The target is a GNAT family N-acetyltransferase.

Target sequence: MISIALIDTKHPFYPLEQELRNKILLRPIGVPDHAWEMHDEKSWHFVAVENETVIGCVVLVPLNPEQTKTQLMQMAVETNQQGKGVGKLLVKELIAFSKSKGIKEVICHARDNAVPFYLSLGFEIYDDPFVEVGIQHYHMRINL

Starting minibinder sequence: KIKEEDLSEESKKLLKEFRKEMEERITKVVERIEKLGKLDEFFEHFSFELLKFAVKQLFFEFLDKGLSPEEAMEEVRKAFKEMMKNLWERVNQ

Here is the predicted structure of the unmutated complex.
């Protein structure tokens, strides 16, 4: 059974989240461990847990002092858990939390193949598309 | 610790110039991956946005150690060169 937990950087699962991000997001591209933690203390962390093991995560980063505008970042799912809907579970919980917290907007940046995933979760495309590293991306948001 | 609002104009310029260089080099990798039909697999884990933040964090860490902006950026370039080597090795497997 997979459960989603909201944690902070002091939670016992945080080191497991760090290792998952290192393993899935950083090491495959040769980036040093922990290179993407500068926002972690101010952010909300959602982890997917199975058998006391973190198998997925996503980070919600506040973008303004009032914490009403946020960005979804750093989604990682353990390689042998991909295709099992873990990412959808994480984002559903992130959206539910955002509503309860009074957050007004969650944004993300999506490539073409990720757009259907976020549309199915209630995100919409906004603003003009943009090109990054030669690949078209979309600004996506959900207003709450 | 050095915060983004504390960055000198020289540091901001170096970061901006390096981000442009990074994007040019990563674009070449992405073009090769596209020809191989592996874009979805590659982008499952790769994010240029994350790379930009990782580079910025590394640059701040070197500034915190007392390196000048130019020295800090040179260390970042070394780390990036190693990353590019790893990316090309993965692409060419």

Nothing here has been measured in a lab: the structures and the effects of all mutations are computed predictions.

Round 1 applies Phe43Leu/Glu44Asp/Phe46Asp to the starting design, and predicted binding is reduced. Binder Phe43, in helix 2, lies against target Arg111, Val133 and Ile135, whereas leucine makes only a backbone hydrogen bond with Arg111. Binder loop residue 46 gives up its packing on target Ile29, and position 44 is peripheral either way. Losing two aromatic contacts probably contributes, and the starting design remains the current lead.

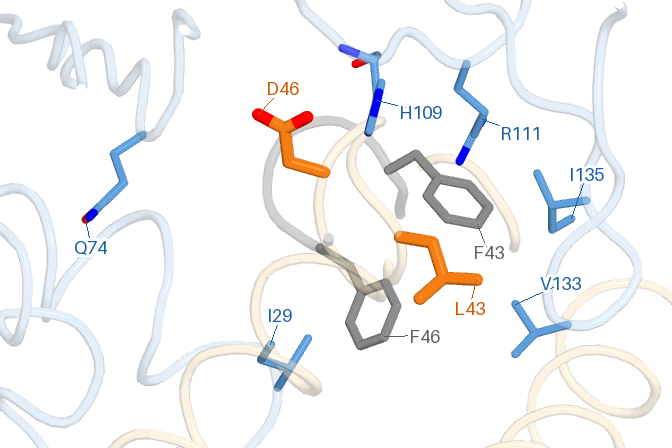
Phe43Leu and Phe46Asp near target Ile29, Arg111, Val133 and Ile135, with old side chains gray, new ones orange and target residues blue. Each close-up shows one of several predicted models, with close polar atoms joined by dashes; only those that persist from model to model count as bonds in the text.

Round 2 makes Glu49Asp/Lys52Arg/Phe60Met in helix 3, and the modelled interface deteriorates. Binder Glu49 hydrogen-bonds to target Gln71 and His109; the shorter aspartate loses both bonds and sits near the like charge of target Glu132. Binder Lys52 forms a salt bridge with that glutamate, which arginine hardly reaches, while position 60 still packs on target Met38. Keeping the charges is apparently not enough when the geometry changes.

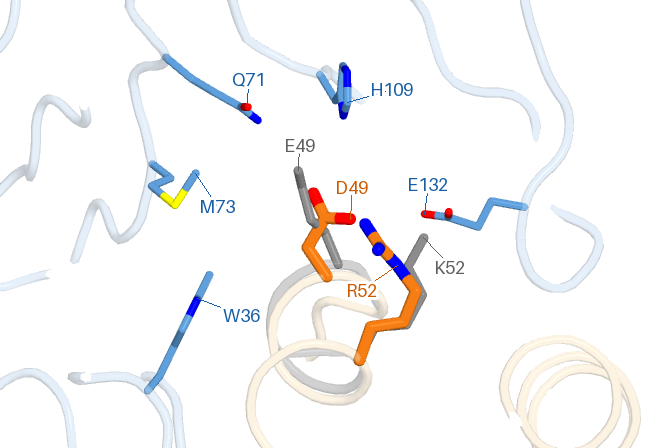
Glu49Asp and Lys52Arg with target Gln71, His109 and Glu132.

With Leu51Ala/Phe53Met in round 3, the binder is more likely to bind, by the model. Both sites are in helix 3. Position 51 only grazes the target before and after, and Met53 keeps the phenylalanine's contact with target Met73 but not with Trp36. In helix 4, binder Asn86 now meets target Ile29 and Gly30. Slimmer side chains may let the binder settle better, though neither mutation is tested alone. This becomes the current lead.

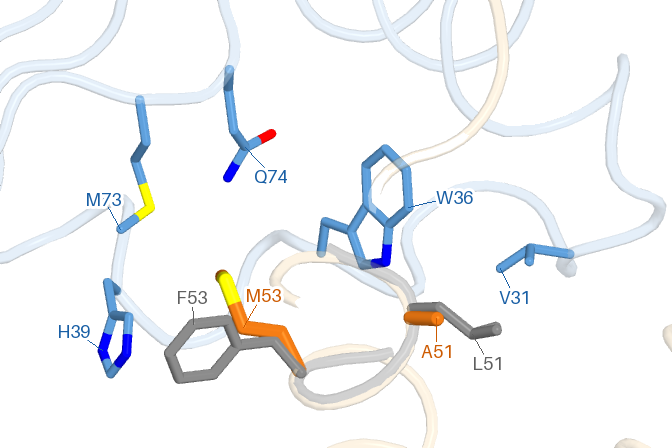
Phe53Met and Leu51Ala with target Val31, Trp36 and Met73.

Round 4, Glu23Asp/Leu39Tyr/Phe46Gln, is predicted to be severely damaging. The model cannot place the binder reliably, so only the old contacts offer clues. Binder Glu23, in helix 1, packs on target Val133 and hydrogen-bonds to its backbone, a reach that aspartate may lack. Binder Leu39 and Phe46 cover target Ile135 and Ile29, and their replacements bring polar groups to those nonpolar surfaces.

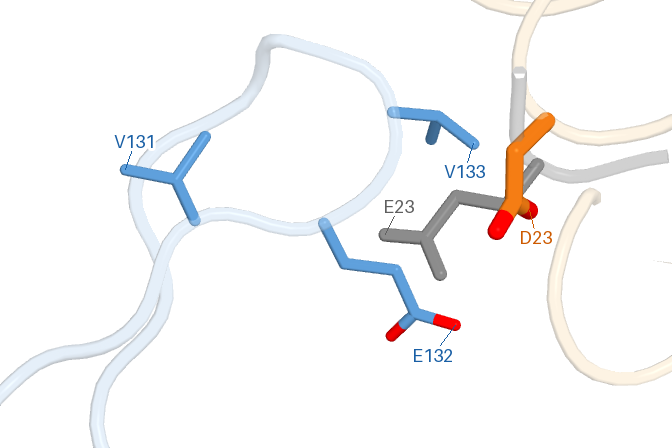
Glu23Asp beside target Val131, Glu132 and Val133.

In round 5, Glu23Met/Ile26Thr/Asp40Ile sharply reduces predicted binding, and no dependable complex emerges. In the current lead, binder Glu23 and Ile26 both touch target Val133, while binder Asp40, in helix 2, forms a salt bridge with target Arg111 and a hydrogen bond with Asn113. Methionine and isoleucine cannot reproduce the carboxylates' bonds, and threonine offers less nonpolar surface. Any of these losses could be responsible.

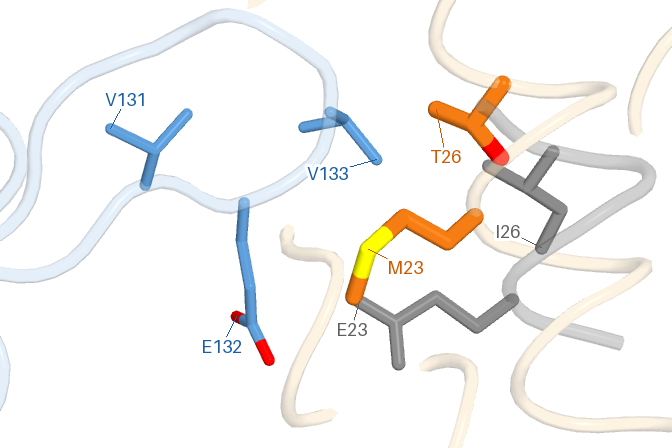
Glu23Met and Ile26Thr beside target Val131, Glu132 and Val133.

Val30Ile/Lys56Tyr, in round 6, makes the binder far less likely to bind, by the model, and leaves its position uncertain. Binder Val30, in helix 1, fits against target Val133 and Ile135, and binder Lys56, in helix 3, rests on target Met38. Both replacements are bulkier, so crowding is plausible, but the contacts do not establish a cause.

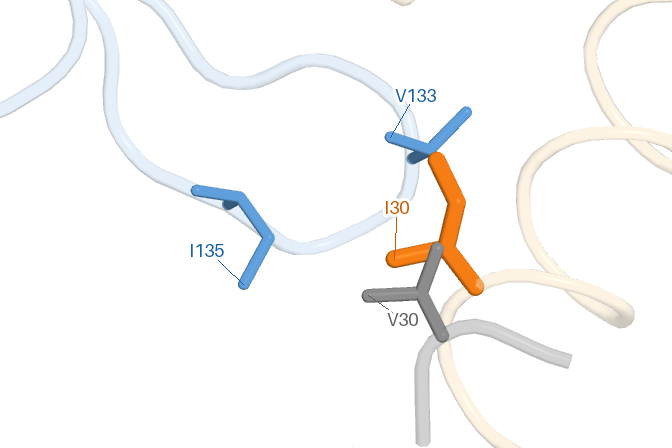
Val30Ile with target Val133 and Ile135, the variant laid onto the earlier design's pose.

Round 7 introduces Ala54Val/Asn86Tyr, which is predicted to be harmful. Binder position 54, in helix 3, moves from target Trp36 to Val31 and Ala35. Binder Tyr86 keeps the packing on target Ile29 and Gly30 and adds a hydrogen bond to the Arg27 backbone. However, binder Leu50 loses its backbone hydrogen bond with target Trp36 and its contact with Gln74. The larger residues may gain their contacts at the cost of the fit along helix 3.

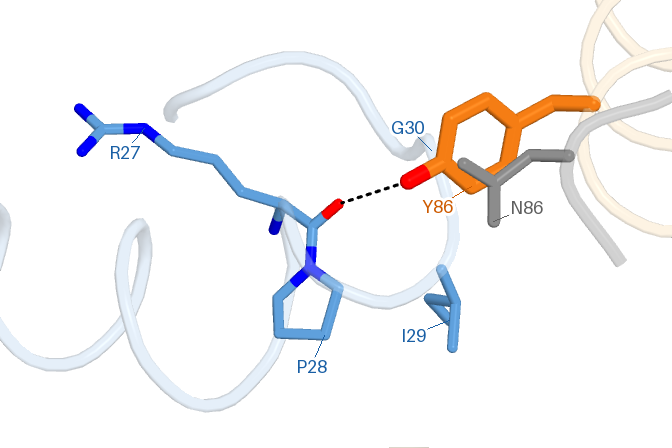
Asn86Tyr with target Arg27, Pro28, Ile29 and Gly30.

Round 8 pairs Glu23Asp/Val91Leu, and the modelled interface deteriorates badly, with no trustworthy docking. Binder Val91, in helix 4, has no consistent target contact, so suspicion falls on shortening binder Glu23, which probably needs its full length to reach the backbone of target Val133. That agrees with rounds 4 and 5, although an effect of Leu91 on the binder's own fold cannot be excluded.

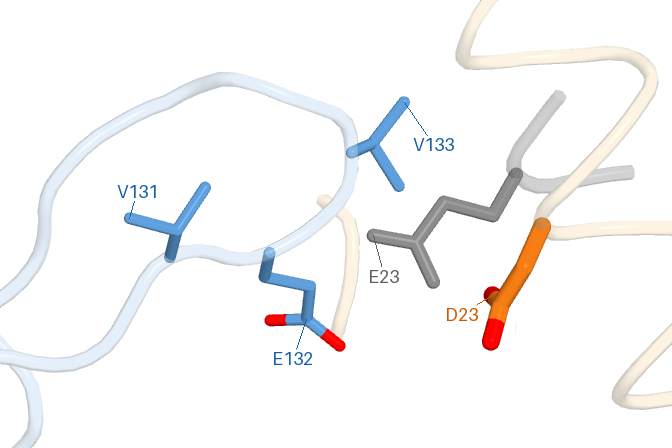
Glu23Asp with target Val131, Glu132 and Val133.

For Ile26Leu/Ala54Gly in round 9, predicted binding is greatly reduced. Binder Leu26 only brushes target Val133, where isoleucine packs, and binder Gly54 loses alanine's contact with target Trp36. The binder shifts, breaking the salt bridge from its Lys52 to target Glu132 and loosening contacts with target Ala35 and Ile29. Glycine may also destabilize helix 3. Together with round 7, this suggests that alanine is a good size for position 54.

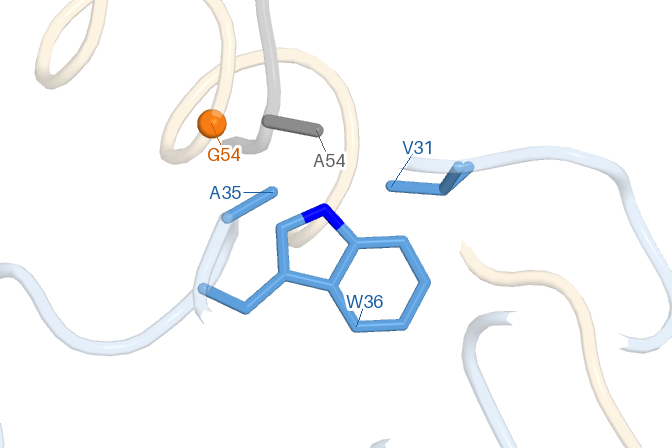
Ala54Gly with target Val31, Ala35 and Trp36.

Round 10 tests Gln57Thr/Arg90Tyr, and the binder is less likely to bind, by the model. From helix 3, binder Gln57 hydrogen-bonds to the backbones of target His34, Glu37 and Met38 and packs on Ala35 and Met38. Threonine is left with a glancing contact on Met38. In helix 4, binder Tyr90 loses arginine's hydrogen bond to the backbone of target Pro28. The glutamine looks the greater loss, since its long amide ties down several points of one target loop.

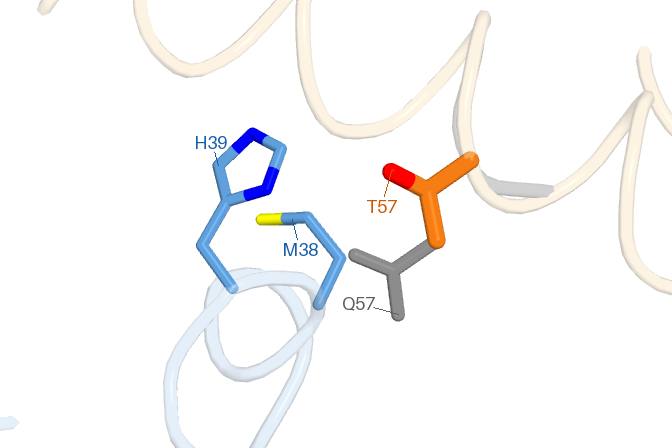
Gln57Thr with target Met38 and His39, the old binder laid onto the new pose.

The round 11 mutations, Asp40Leu/Met53Tyr, are predicted to be very harmful, and the model finds no convincing arrangement. Leucine cannot keep the bonds that binder Asp40 makes with target Arg111 and Asn113, as with isoleucine in round 5. Binder Tyr53 puts a ring and a hydroxyl where methionine packs on target Met73. The starting design accommodates phenylalanine there, so a ring alone is an unlikely explanation.

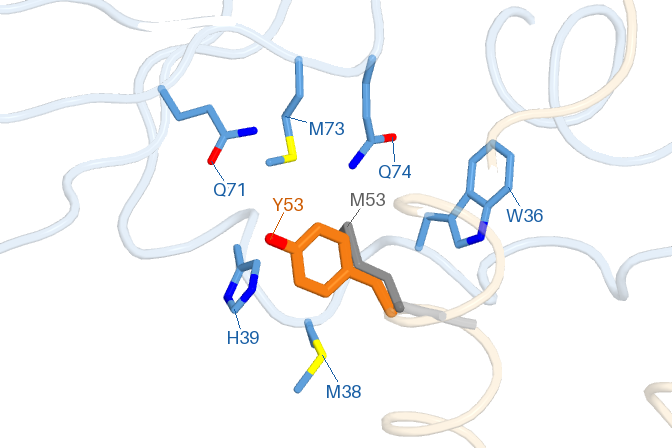
Met53Tyr near target Trp36, His39 and Met73, the variant laid onto the earlier design's pose.

In round 12, Thr27Val/Phe43Glu brings a steep fall in predicted binding, and the binder's placement is unresolved. Binder Thr27, in helix 1, packs on target Val133, and valine keeps much the same shape. The more drastic change is binder Glu43. It could in principle pair with target Arg111, but it replaces a ring covering target Val133 and Ile135, where a charge is probably unwelcome.

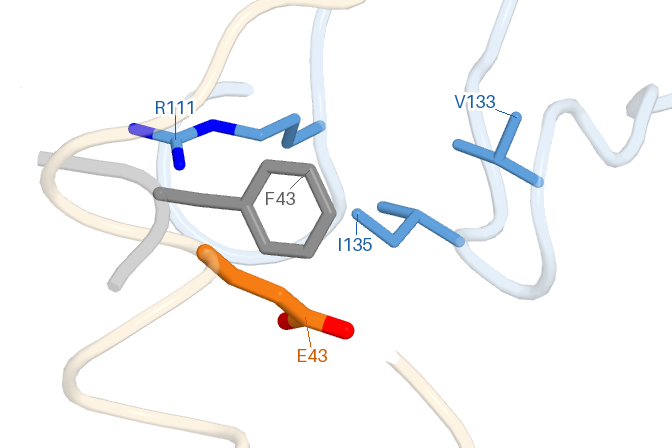
Phe43Glu with target Arg111, Val133 and Ile135.

Round 13 brings Leu50Asn/Asn86Lys, and the modelled interface improves. Binder Asn50, in helix 3, retains the packing and backbone hydrogen bond with target Trp36, though not leucine's packing on Gln74. Binder Lys86 adds target Pro28 to its contacts with Ile29 and Gly30, plausibly by laying its long, flexible chain along that loop. Helix 3 also gains contacts with target Met73, His39 and Ala35. The credit cannot be divided, and both mutations join the current lead.

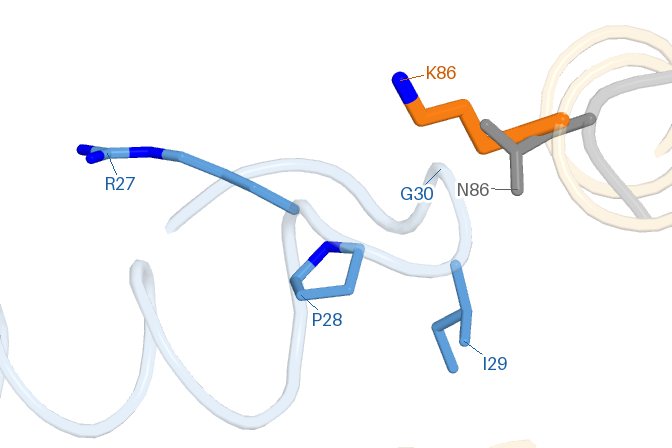
Asn86Lys with target Arg27, Pro28, Ile29 and Gly30.

Lys28Pro/Phe48Met/Arg90Leu, in round 14, is predicted to be advantageous. Binder position 28, in helix 1, stays clear of the target, and Met48, in helix 3, packs on target Glu132 and Val133 as phenylalanine does. Binder Leu90 gives up the hydrogen bond to target Pro28, so that bond appears dispensable. Binder Met83 gains a contact with target Gly30, while binder Phe43 loses Val133. These contacts do not explain the gain. All three mutations enter the current lead.

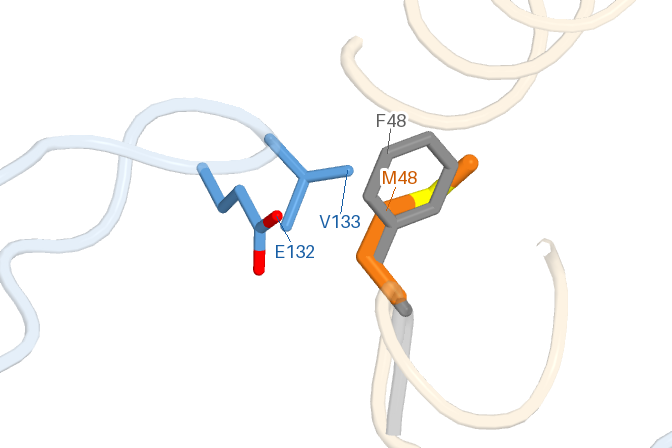
Phe48Met with target Glu132 and Val133.

With Phe43Met/Phe60Tyr/Leu90Phe in round 15, predicted binding is essentially unchanged. Binder Met43 keeps target Arg111 but loses Ile135, binder Tyr60 still packs on target Met38, and binder Phe90 makes no lasting contact. New contacts, including a hydrogen bond from binder Gln57 to the backbone of target Trp36, may offset the lost packing. These positions seem to allow some latitude, but the current lead stays.

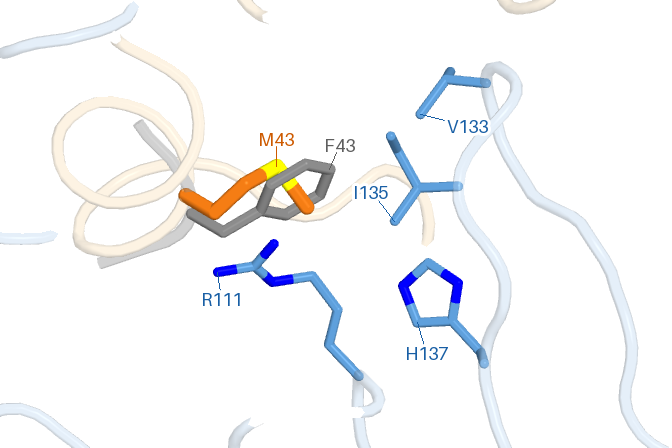
Phe43Met with target Arg111, Val133, Ile135 and His137.

Round 16 makes Leu39Glu/Phe43Trp/Lys86Thr, which is predicted to be highly damaging. Binder Glu39 loses leucine's packing on target Ile135, and the shorter binder Thr86 no longer reaches target Pro28. Binder Trp43 keeps its contacts with target Arg111 and Ile135, yet the nearby salt bridge from binder Asp40 to Arg111 disappears, and binder Glu23 lies close to the like charge of target Glu132. Added charge and bulk in helix 2 may disturb this side of the interface.

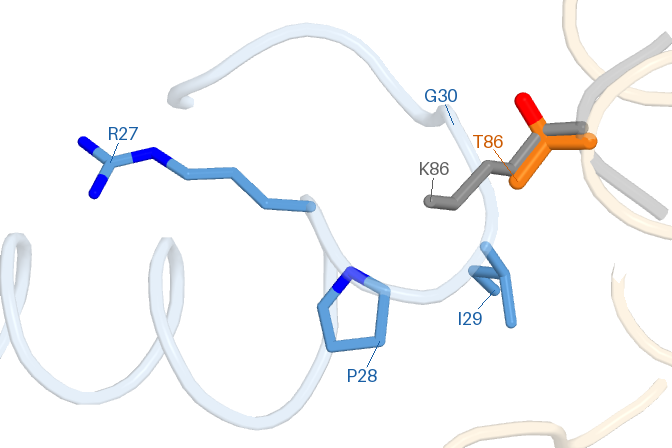
Lys86Thr with target Arg27, Pro28, Ile29 and Gly30.

The best design is the lead from round 14. It carries Lys28Pro/Phe48Met/Leu50Asn/Leu51Ala/Phe53Met/Asn86Lys/Arg90Leu, has a confidently modelled interface, and is far more likely to bind than the starting design, by the model.

Final sequence: KIKEEDLSEESKKLLKEFRKEMEERITPVVERIEKLGKLDEFFEHFSMENAKMAVKQLFFEFLDKGLSPEEAMEEVRKAFKEMMKKLWELVNQ

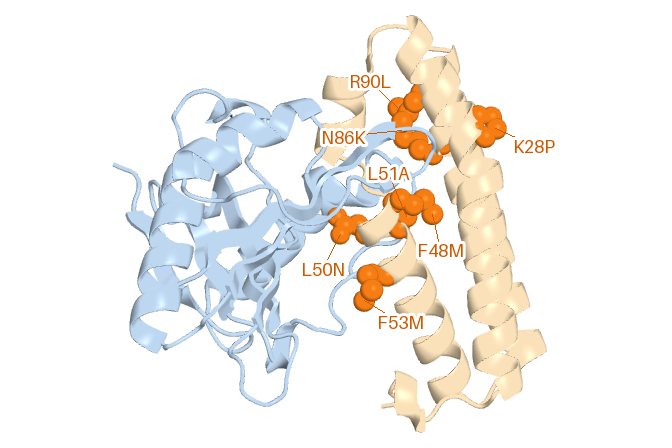
The final complex, with the target pale blue, the binder pale orange and side chains that differ from the start as orange spheres.

Every round changes several residues, so preferences at single positions are inferences. Around target Val133 and Ile135, the predictions favor close packing by binder Ile26, Thr27, Val30, Leu39, Met48 and a nonpolar residue at 43, either phenylalanine or methionine. They also favor polar side chains of particular reach: binder Glu23 for the target Val133 backbone, Asp40 for target Arg111 and Asn113, Glu49 for target Gln71 and His109, and Lys52 for target Glu132.

Along the target loop from His34 to His39, they favor binder Gln57 for backbone hydrogen bonds, a small Ala54 and a flexible Met53, with Lys56 and an aromatic residue at 60 on target Met38. Binder Asn50 packs on target Trp36 and, in the final model, hydrogen-bonds to Gln74. The target loop from Pro28 to Gly30 is best covered by binder Phe46, Met83, Lys86 and Leu87, while binder position 90 needs no hydrogen bond.

The predictions disfavor shortening binder Glu23, Glu49 or Gln57, making Asp40 hydrophobic, placing acids at 39, 43 or 46, and putting glycine or valine at 54. Even conservative swaps facing target Val133 appear only in designs with much lower predicted binding, whereas the gains all include a slimmer side chain in helix 3 and leave those polar anchors in place.